Mutations in a minibinder against a four helix bundle protein

The target was a four helix bundle protein from Pseudomonadota, with the sequence: MTDATLEQFDRAMRGIYDAALRLNPPYRANLFLRMVNEHGGKEAANRLLATRNPSEGFTQLFLRGLENLCLSVEYLVLQKPWRDLFTAEQLAVARKRLIDVQCPLPADDQA

The starting minibinder, which served as the first reference, had the sequence: SITAWDVRILRELQKQVRRAAKAGRKLSAKLKRNIREAVRYLASQLDGSDPEFAAELRQLVYEAFVLQ

Predicted starting complex, target first:
């Protein structure tokens, strides 16, 4: 994977923070943003997909409505080109969390 | 079976419903839809091993959709 791809993913992860601020009620995902700042987007996603239970961010998106899970890290990593940055095991975790709550998967994961 | 995350979701929805009731406010259509979707998920996790959680889930449904 190239530095440009990782930089683009870092920006996509930071975009989640901005999108969460526009929810009603707004979600101020400060711990998420701190993790991205400290470790970069790829490693932040690694950590979020390694947890036993969904993250606080996933929880807050879910509580605001199922449709908001299209903003989640789980949803992001299943899309091209980001899916190529992760292992099959990591993608399976993301997929299971979305399926469990009956959130539709991104089209890229289905092909 | 019921996980700690499932319990957290139920409690957060209970708080939202009870907060609205205490304020004399009706639940919005959006919140009712969110609760309906979450209840669908939580009900799918029931397997008979946690009758207390099942009873609390039924109470949430009653408070959100019957008492309104």
């Amino acid at each position: 994977m190239t530095d440009a791809t990782l930089e683009q993913f870092d920006r996509a992860m930071r975009g989640i923070y901005d999108a969460a601020l526009r929810l009603n009620p707004p979600y101020r995902a400060n711990l998420f943003l701190r993790m991205v700042n400290e470790h970069g987007g790829k490693e932040a996603a690694n950590r979020l997909l390694a947890t036993r239970n969904p993250s606080e961010g996933f929880t807050q998106l879910f509580l605001r409505g199922l449709e908001n899970l299209c903003l989640s890290v789980e949803y992001l990593v299943l899309q091209k080109p980001w899916r190529d940055l992760f292992t099959a095991e990591q993608l399976a975790v993301a997929r299971k969390r979305l399926i469990d709550v009956q959130c539709p998967l991104p089209a890229d994961d289905q092909a | 079976s019921i996980t700690a995350w499932d319990v957290r979701i139920l409690r957060e929805l209970q708080k939202q419903v009870r907060r609205a009731a205490k304020a004399g406010r009706k639940l919005s259509a959006k919140l009712k839809r969110n609760i309906r979707e979450a209840v669908r998920y939580l009900a799918s996790q029931l397997d008979g091993s946690d009758p207390e959680f099942a009873a609390e889930l039924r109470q949430l449904v009653y408070e959100a959709f019957v008492l309104q």

All structures and binding outcomes described here were predicted by computation, and none was measured.

In the first trial, E37Q and A38E in the binder's second helix were predicted to diminish binding greatly. Binder E37 had rested against target L66 and hydrogen bonded to its backbone, while A38 had lain against target F62. The variant could not be placed reliably on the target. A carboxylate beside the nonpolar ring of F62 was a plausible cause, although the two mutations were not separated. Neither was kept.

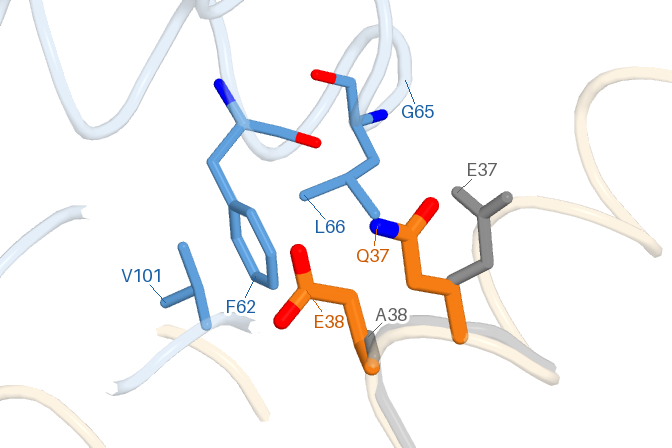
E37Q and A38E on the reference pose near target F62, G65, L66 and V101, with old side chains in gray, new ones in orange and target residues in blue. Dashes in these pictures mark polar contacts in a single prediction; the text follows the consensus of the predictions, so the two can differ.

The second trial made L31E in the same helix and was predicted to boost binding. Neither leucine nor glutamate kept a consistent contact with the target. Elsewhere, binder L13 drew away from target L63, and binder E37 lost its hydrogen bond to the backbone of target L66, so the contacts did not explain the gain. The variant became the reference.

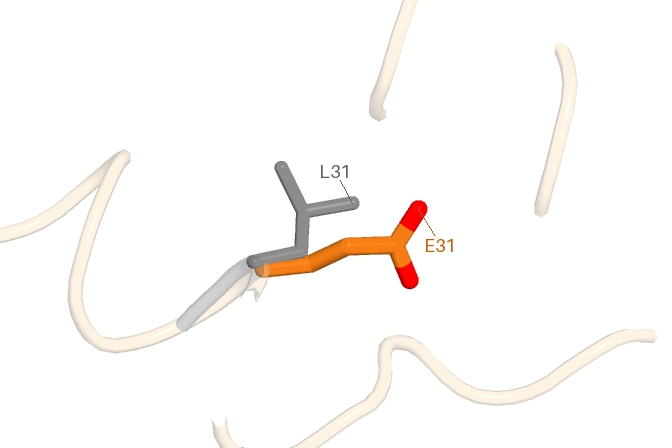
L31E, with no target residue near enough to be drawn.

W5Y in the first helix and N34Y in the second formed the third trial, which sharply diminished predicted binding. Binder W5 had nestled among target N53, P54, F58, F62 and V101 and hydrogen bonded to T59. Binder N34 had bonded to the backbone of target R64 and lain against G65. No dependable pose emerged for the variant. Tyrosine may have been too small to replace the indole, too large to replace the amide, or both, and the reference was retained.

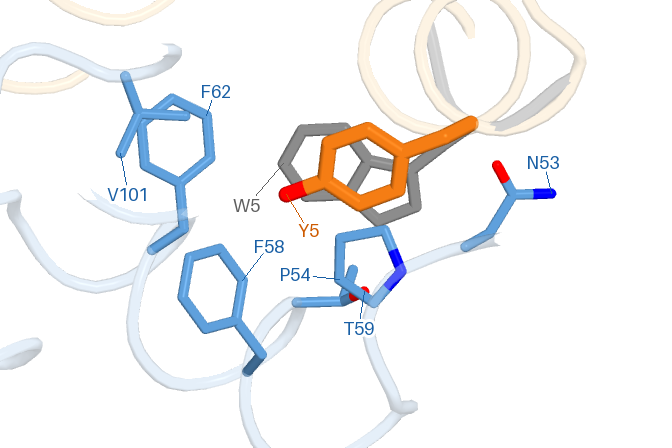
W5Y on the reference pose, with target N53, P54, F58, T59, F62 and V101.

The fourth trial combined E37T with A38I, a pair predicted to boost binding. Binder T37 preserved the contact with target L66 while removing a negative charge that had sat near target E67. Binder I38 reached both F62 and L63 of the target, where alanine had reached only F62. Meanwhile, binder N34 exchanged its bond to the backbone of target R64 for bonds to the backbones of L63 and G65, and binder R40 no longer leaned on target Q102. Less repulsion and fuller hydrophobic packing could each have contributed, and both mutations were carried forward.

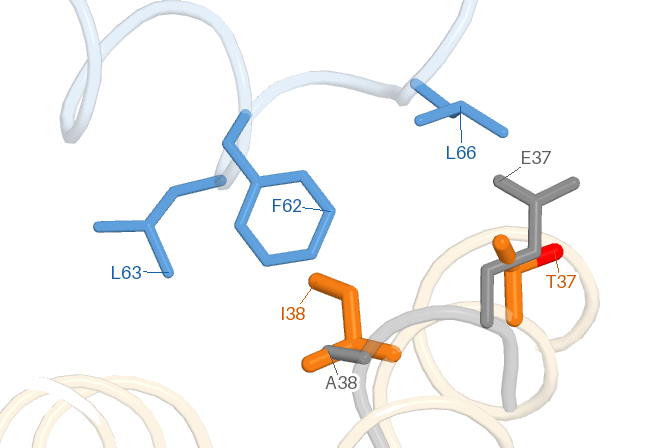
E37T and A38I beside target F62, L63 and L66.

Predicted binding was boosted in the fifth trial by R8K and E12Y, both in the first helix. Binder K8 retained the salt bridge to target E56 but gave up arginine's contact with target T59. Where binder E12 had only lain against target L63, Y12 covered both T59 and L63 and hydrogen bonded to E56. Binder L13 replaced I9 against target L63, and binder N34 shifted its bonding back to the backbone of target R64. An aromatic ring with a polar tip seemed well matched to a nonpolar patch edged by an acid, though its effect was not isolated. This variant became the reference.

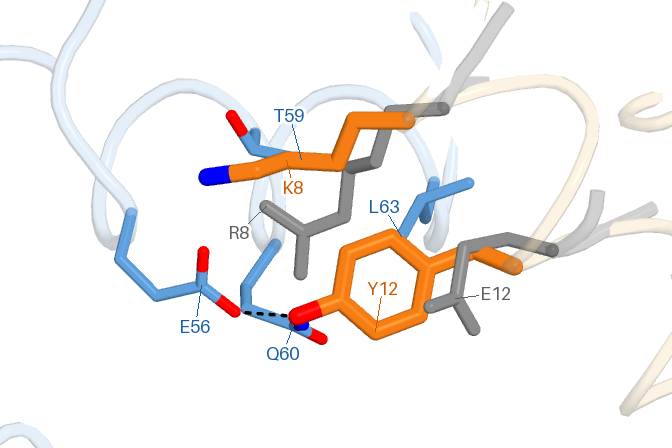
R8K and E12Y with target E56, T59, Q60 and L63.

The sixth trial, I38D, was predicted to diminish binding severely. Isoleucine had been seated against target F62 and L63, whereas aspartate found no lasting partner. The binder shifted, and its L13, K30 and T37 lost contacts with target L63, E67 and L66, respectively. This single mutation suggested that the hydrophobic patch could not repay the cost of stripping water from a charged group. I38 was retained.

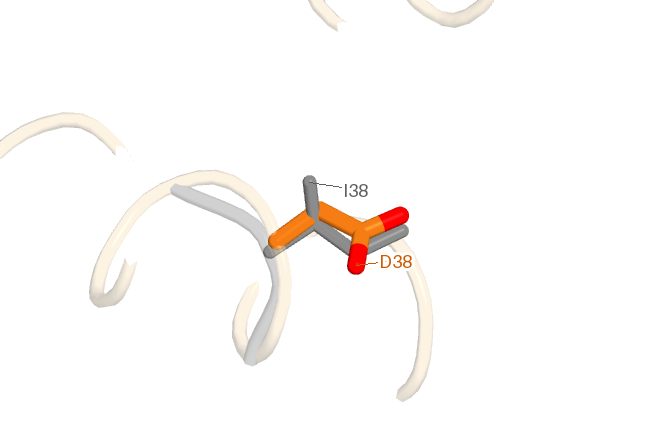
I38D, with the reference binder laid onto the variant's pose and no target residue near enough to be drawn.

In the seventh trial, L13Y greatly diminished predicted binding. Binder L13 had met target L63 in a simple aliphatic contact, and with tyrosine the binder's placement became uncertain. The longer, rigid ring probably did not fit there, even though tyrosine was accommodated at neighbouring position 12. The reference kept its leucine.

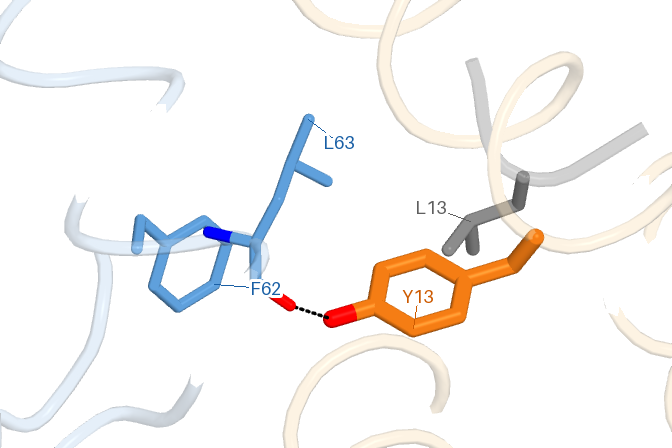
L13Y near target F62 and L63.

The eighth trial paired N34Q with Y41H in the second helix, and binding was predicted to diminish markedly. Binder Q34 only grazed target L63, R64 and G65, without the backbone hydrogen bond that asparagine had made. Binder Y41 had spanned target F62, D100 and V101, but the smaller histidine missed D100. Although binder I9 gained contact with target L63, binder K30 lost its links to target R64 and E67, and binder T37 left target L66. A longer amide and a shorter ring may each have unsettled the helix. The pair was discarded.

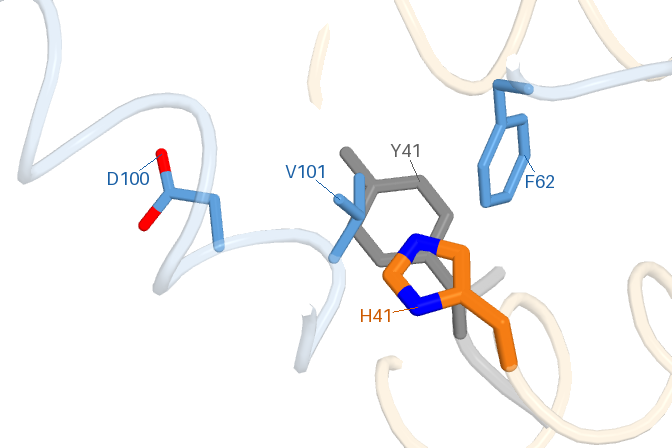
Y41H with target F62, D100 and V101.

At the same positions, N34R and Y41K in the ninth trial were predicted to diminish binding greatly. Binder R34 traded the bond to target R64 for one to the backbone of F62, and lay along F62 and G65. Of tyrosine's partners, binder K41 kept only target V101. Binder I9, K30 and T37 changed as in the preceding trial. The new hydrogen bond apparently did not offset these losses, and the reference stood.

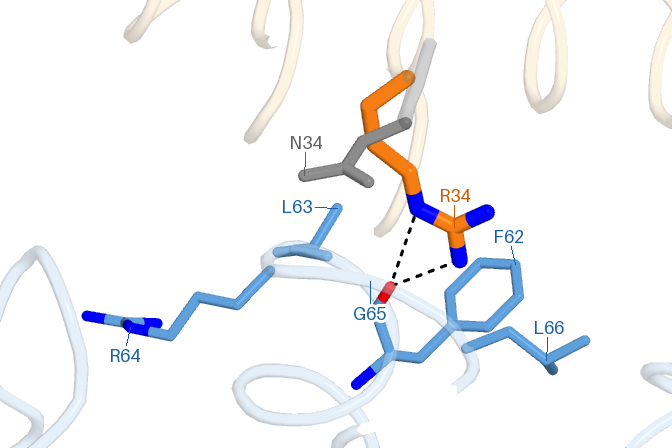
N34R beside target F62, L63, R64, G65 and L66.

The tenth trial introduced I9F in the first helix, which diminished modelled binding by a wide margin. Binder I9 had only brushed target T59, F62 and L63, yet phenylalanine left the complex without a reliable arrangement. Light contact evidently did not imply room for an aromatic ring, and isoleucine was kept.

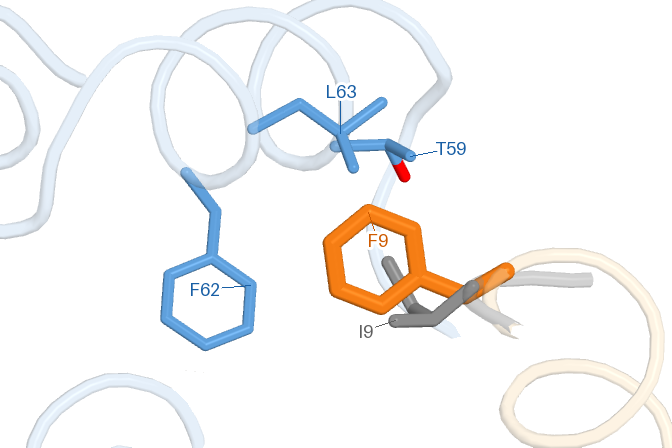
I9F on the reference pose, with target T59, F62 and L63.

K30M, in the second helix, left predicted binding about unchanged in the eleventh trial. Lysine had hydrogen bonded to the backbone of target R64 and formed a salt bridge with E67, while methionine made no persistent contact. Binder R33 took up a salt bridge with target E67, which may have compensated. The mutation was not carried forward.

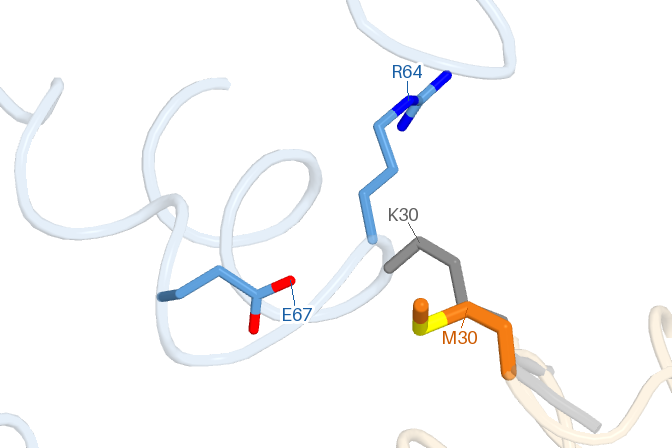
K30M near target R64 and E67.

In the twelfth trial, L13H and I38L were together predicted to diminish binding strongly. The original residues had converged on target L63 from different helices, with I38 also meeting target F62. The variant had no well-defined pose. Histidine brought polarity to a nonpolar contact, and leucine moved the branch point of the side chain, so either could have spoiled the fit. Both were set aside.

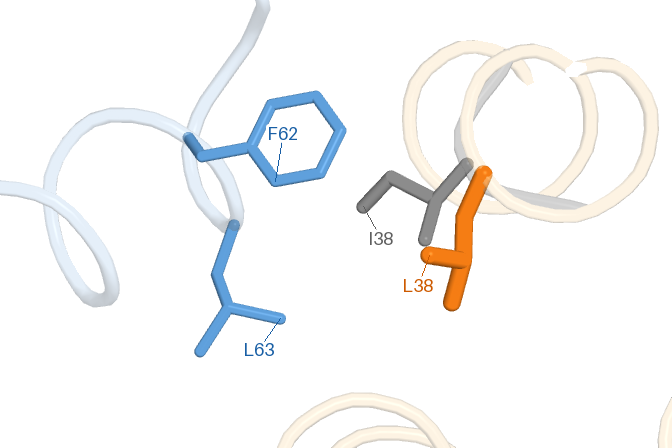
I38L on the reference pose, with target F62 and L63.

The thirteenth trial joined Y12F to N34W and greatly diminished predicted binding. Phenylalanine lacked the hydroxyl with which binder Y12 had bonded to target E56, and tryptophan replaced the compact amide that had bonded to the backbone of target R64. No trustworthy pose was obtained, so the contacts could not apportion the loss. The reference was unchanged.

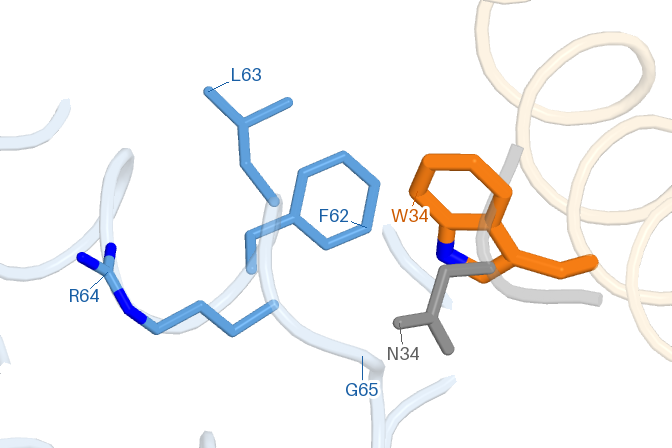
N34W with target F62, L63, R64 and G65.

With I38F and Y41L, the fourteenth trial was predicted to diminish binding severely. Binder I38 and Y41 had shared target F62, the former extending to L63 and the latter to D100 and V101. The variant could not be positioned with confidence and was dropped. Both replacements were hydrophobic, which suggested that shape mattered here as well as nonpolar character.

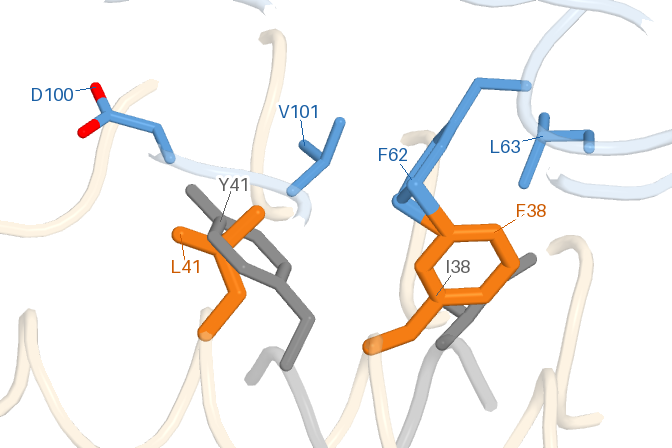
I38F and Y41L beside target F62, L63, D100 and V101.

The fifteenth trial made T37L and Y41M, and predicted binding was much diminished. Despite its greater size, binder L37 did not maintain threonine's contact with target L66. Binder M41 touched target F62 and V101 but not D100. Binder I9 settled against target L63, and the hydrogen bond from binder N34 moved from the backbone of target R64 to that of L63. The missing L66 and D100 contacts, also seen in the eighth and ninth trials, offered a possible explanation. Neither mutation was adopted.

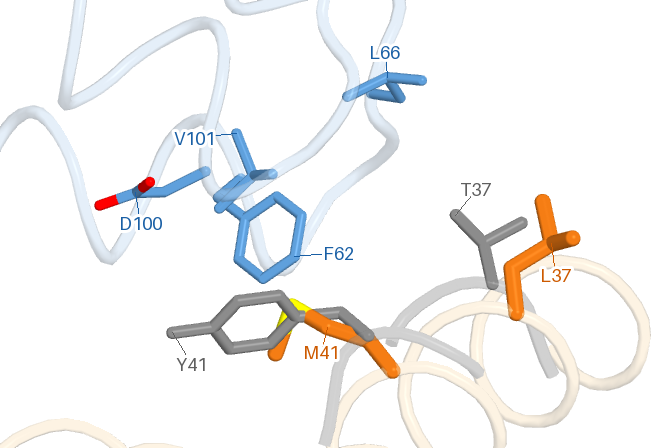
T37L and Y41M with target F62, L66, D100 and V101.

K8F and I9Y, in the sixteenth trial, were predicted to diminish binding sharply. Phenylalanine could not reproduce the salt bridge from binder K8 to target E56, and tyrosine added bulk where binder I9 had lightly met target T59, F62 and L63. The pose was unresolved, as with I9F, so a ring at position 9 may have been enough to cause the loss. The reference remained.

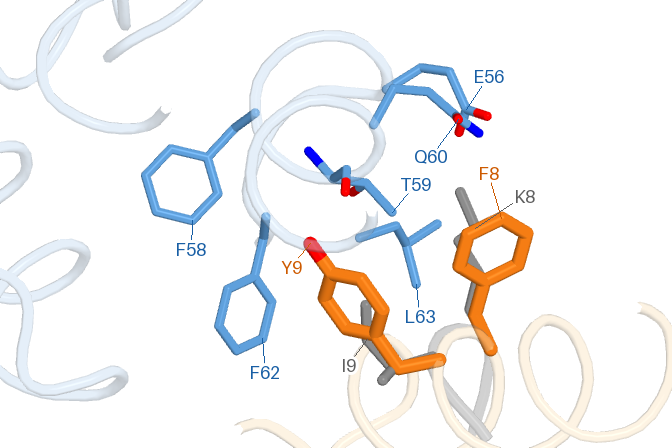
K8F and I9Y on the reference pose, with target E56, F58, T59, Q60, F62 and L63.

In the seventeenth trial, Y12L and L13F heavily diminished modelled binding. Both original residues had rested on target L63, and Y12 had also engaged target T59 and E56. The variant gave no reliable complex and was not kept. Moving the ring from position 12 to 13 probably sacrificed tyrosine's reach while repeating the crowding inferred for L13Y.

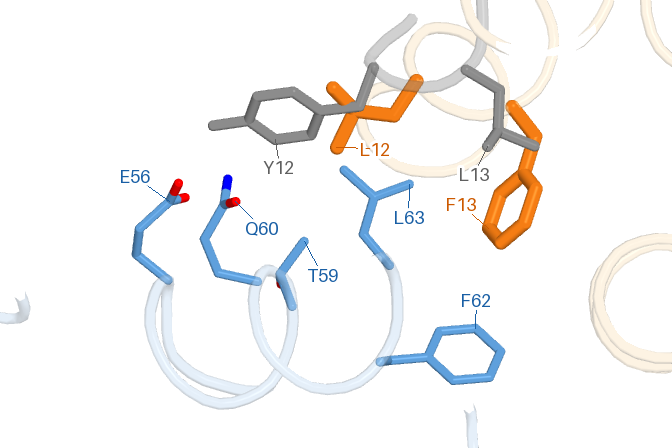
Y12L and L13F near target E56, T59, Q60, F62 and L63.

The eighteenth trial tested N34W alone, which was predicted to diminish binding greatly. The indole lay against target L63 and G65 but lacked asparagine's bond to the backbone of R64. Binder I9 displaced L13 as a partner of target L63, binder K30 lost its bond to target R64, and binder T37 parted from target L66. Bulk at position 34 thus appeared to disturb the surrounding interface, consistent with every other replacement tried there. N34 was retained.

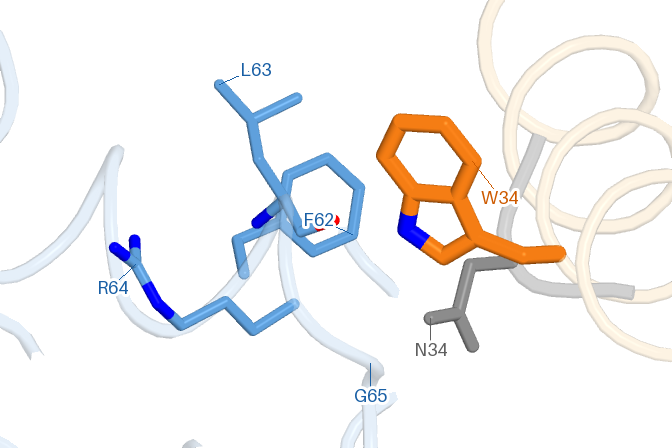
N34W beside target F62, L63, R64 and G65.

The best design of the series carried R8K, E12Y, L31E, E37T and A38I. It was predicted to bind far better than the starting design, with a confidently modelled interface, and had the sequence: SITAWDVKILRYLQKQVRRAAKAGRKLSAKEKRNIRTIVRYLASQLDGSDPEFAAELRQLVYEAFVLQ

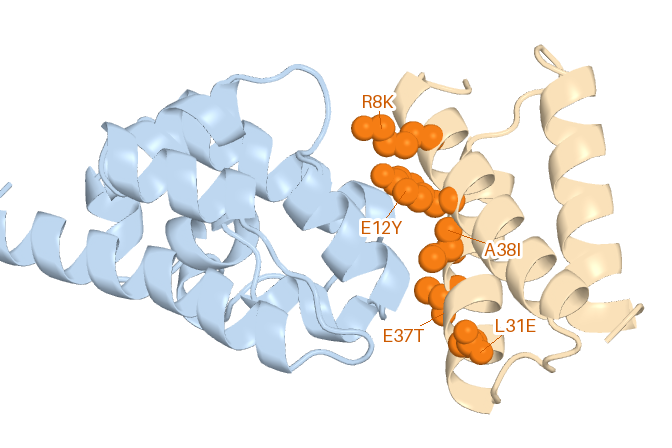
The whole final complex, with the target in pale blue, the binder in pale orange and side chains that differ from the start as orange spheres.

Overall, the predictions favored a binder that covered target F62 and L63 with closely fitting hydrophobic side chains: leucine at position 13 and isoleucine at 38, flanked by aromatics. Among these, binder W5 reached from target N53 and P54 to F62 and V101, binder Y12 covered target T59 and L63 while bonding to E56, and binder Y41 spanned target F62, D100 and V101. Support for these three came from their contacts and from paired mutations only.

Around that core, the predictions favored a small amide at binder position 34 to bond to the target backbone near R64, threonine at 37 against target L66, and a positive charge at 8 facing target E56. Lysine at 30 was dispensable, perhaps because binder R33 could pair with target E67, and glutamate at 31 helped for reasons the contacts did not reveal. The clearest things to avoid were a negative charge at 38, aromatic rings at 9 or 13, and a bulky side chain at 34.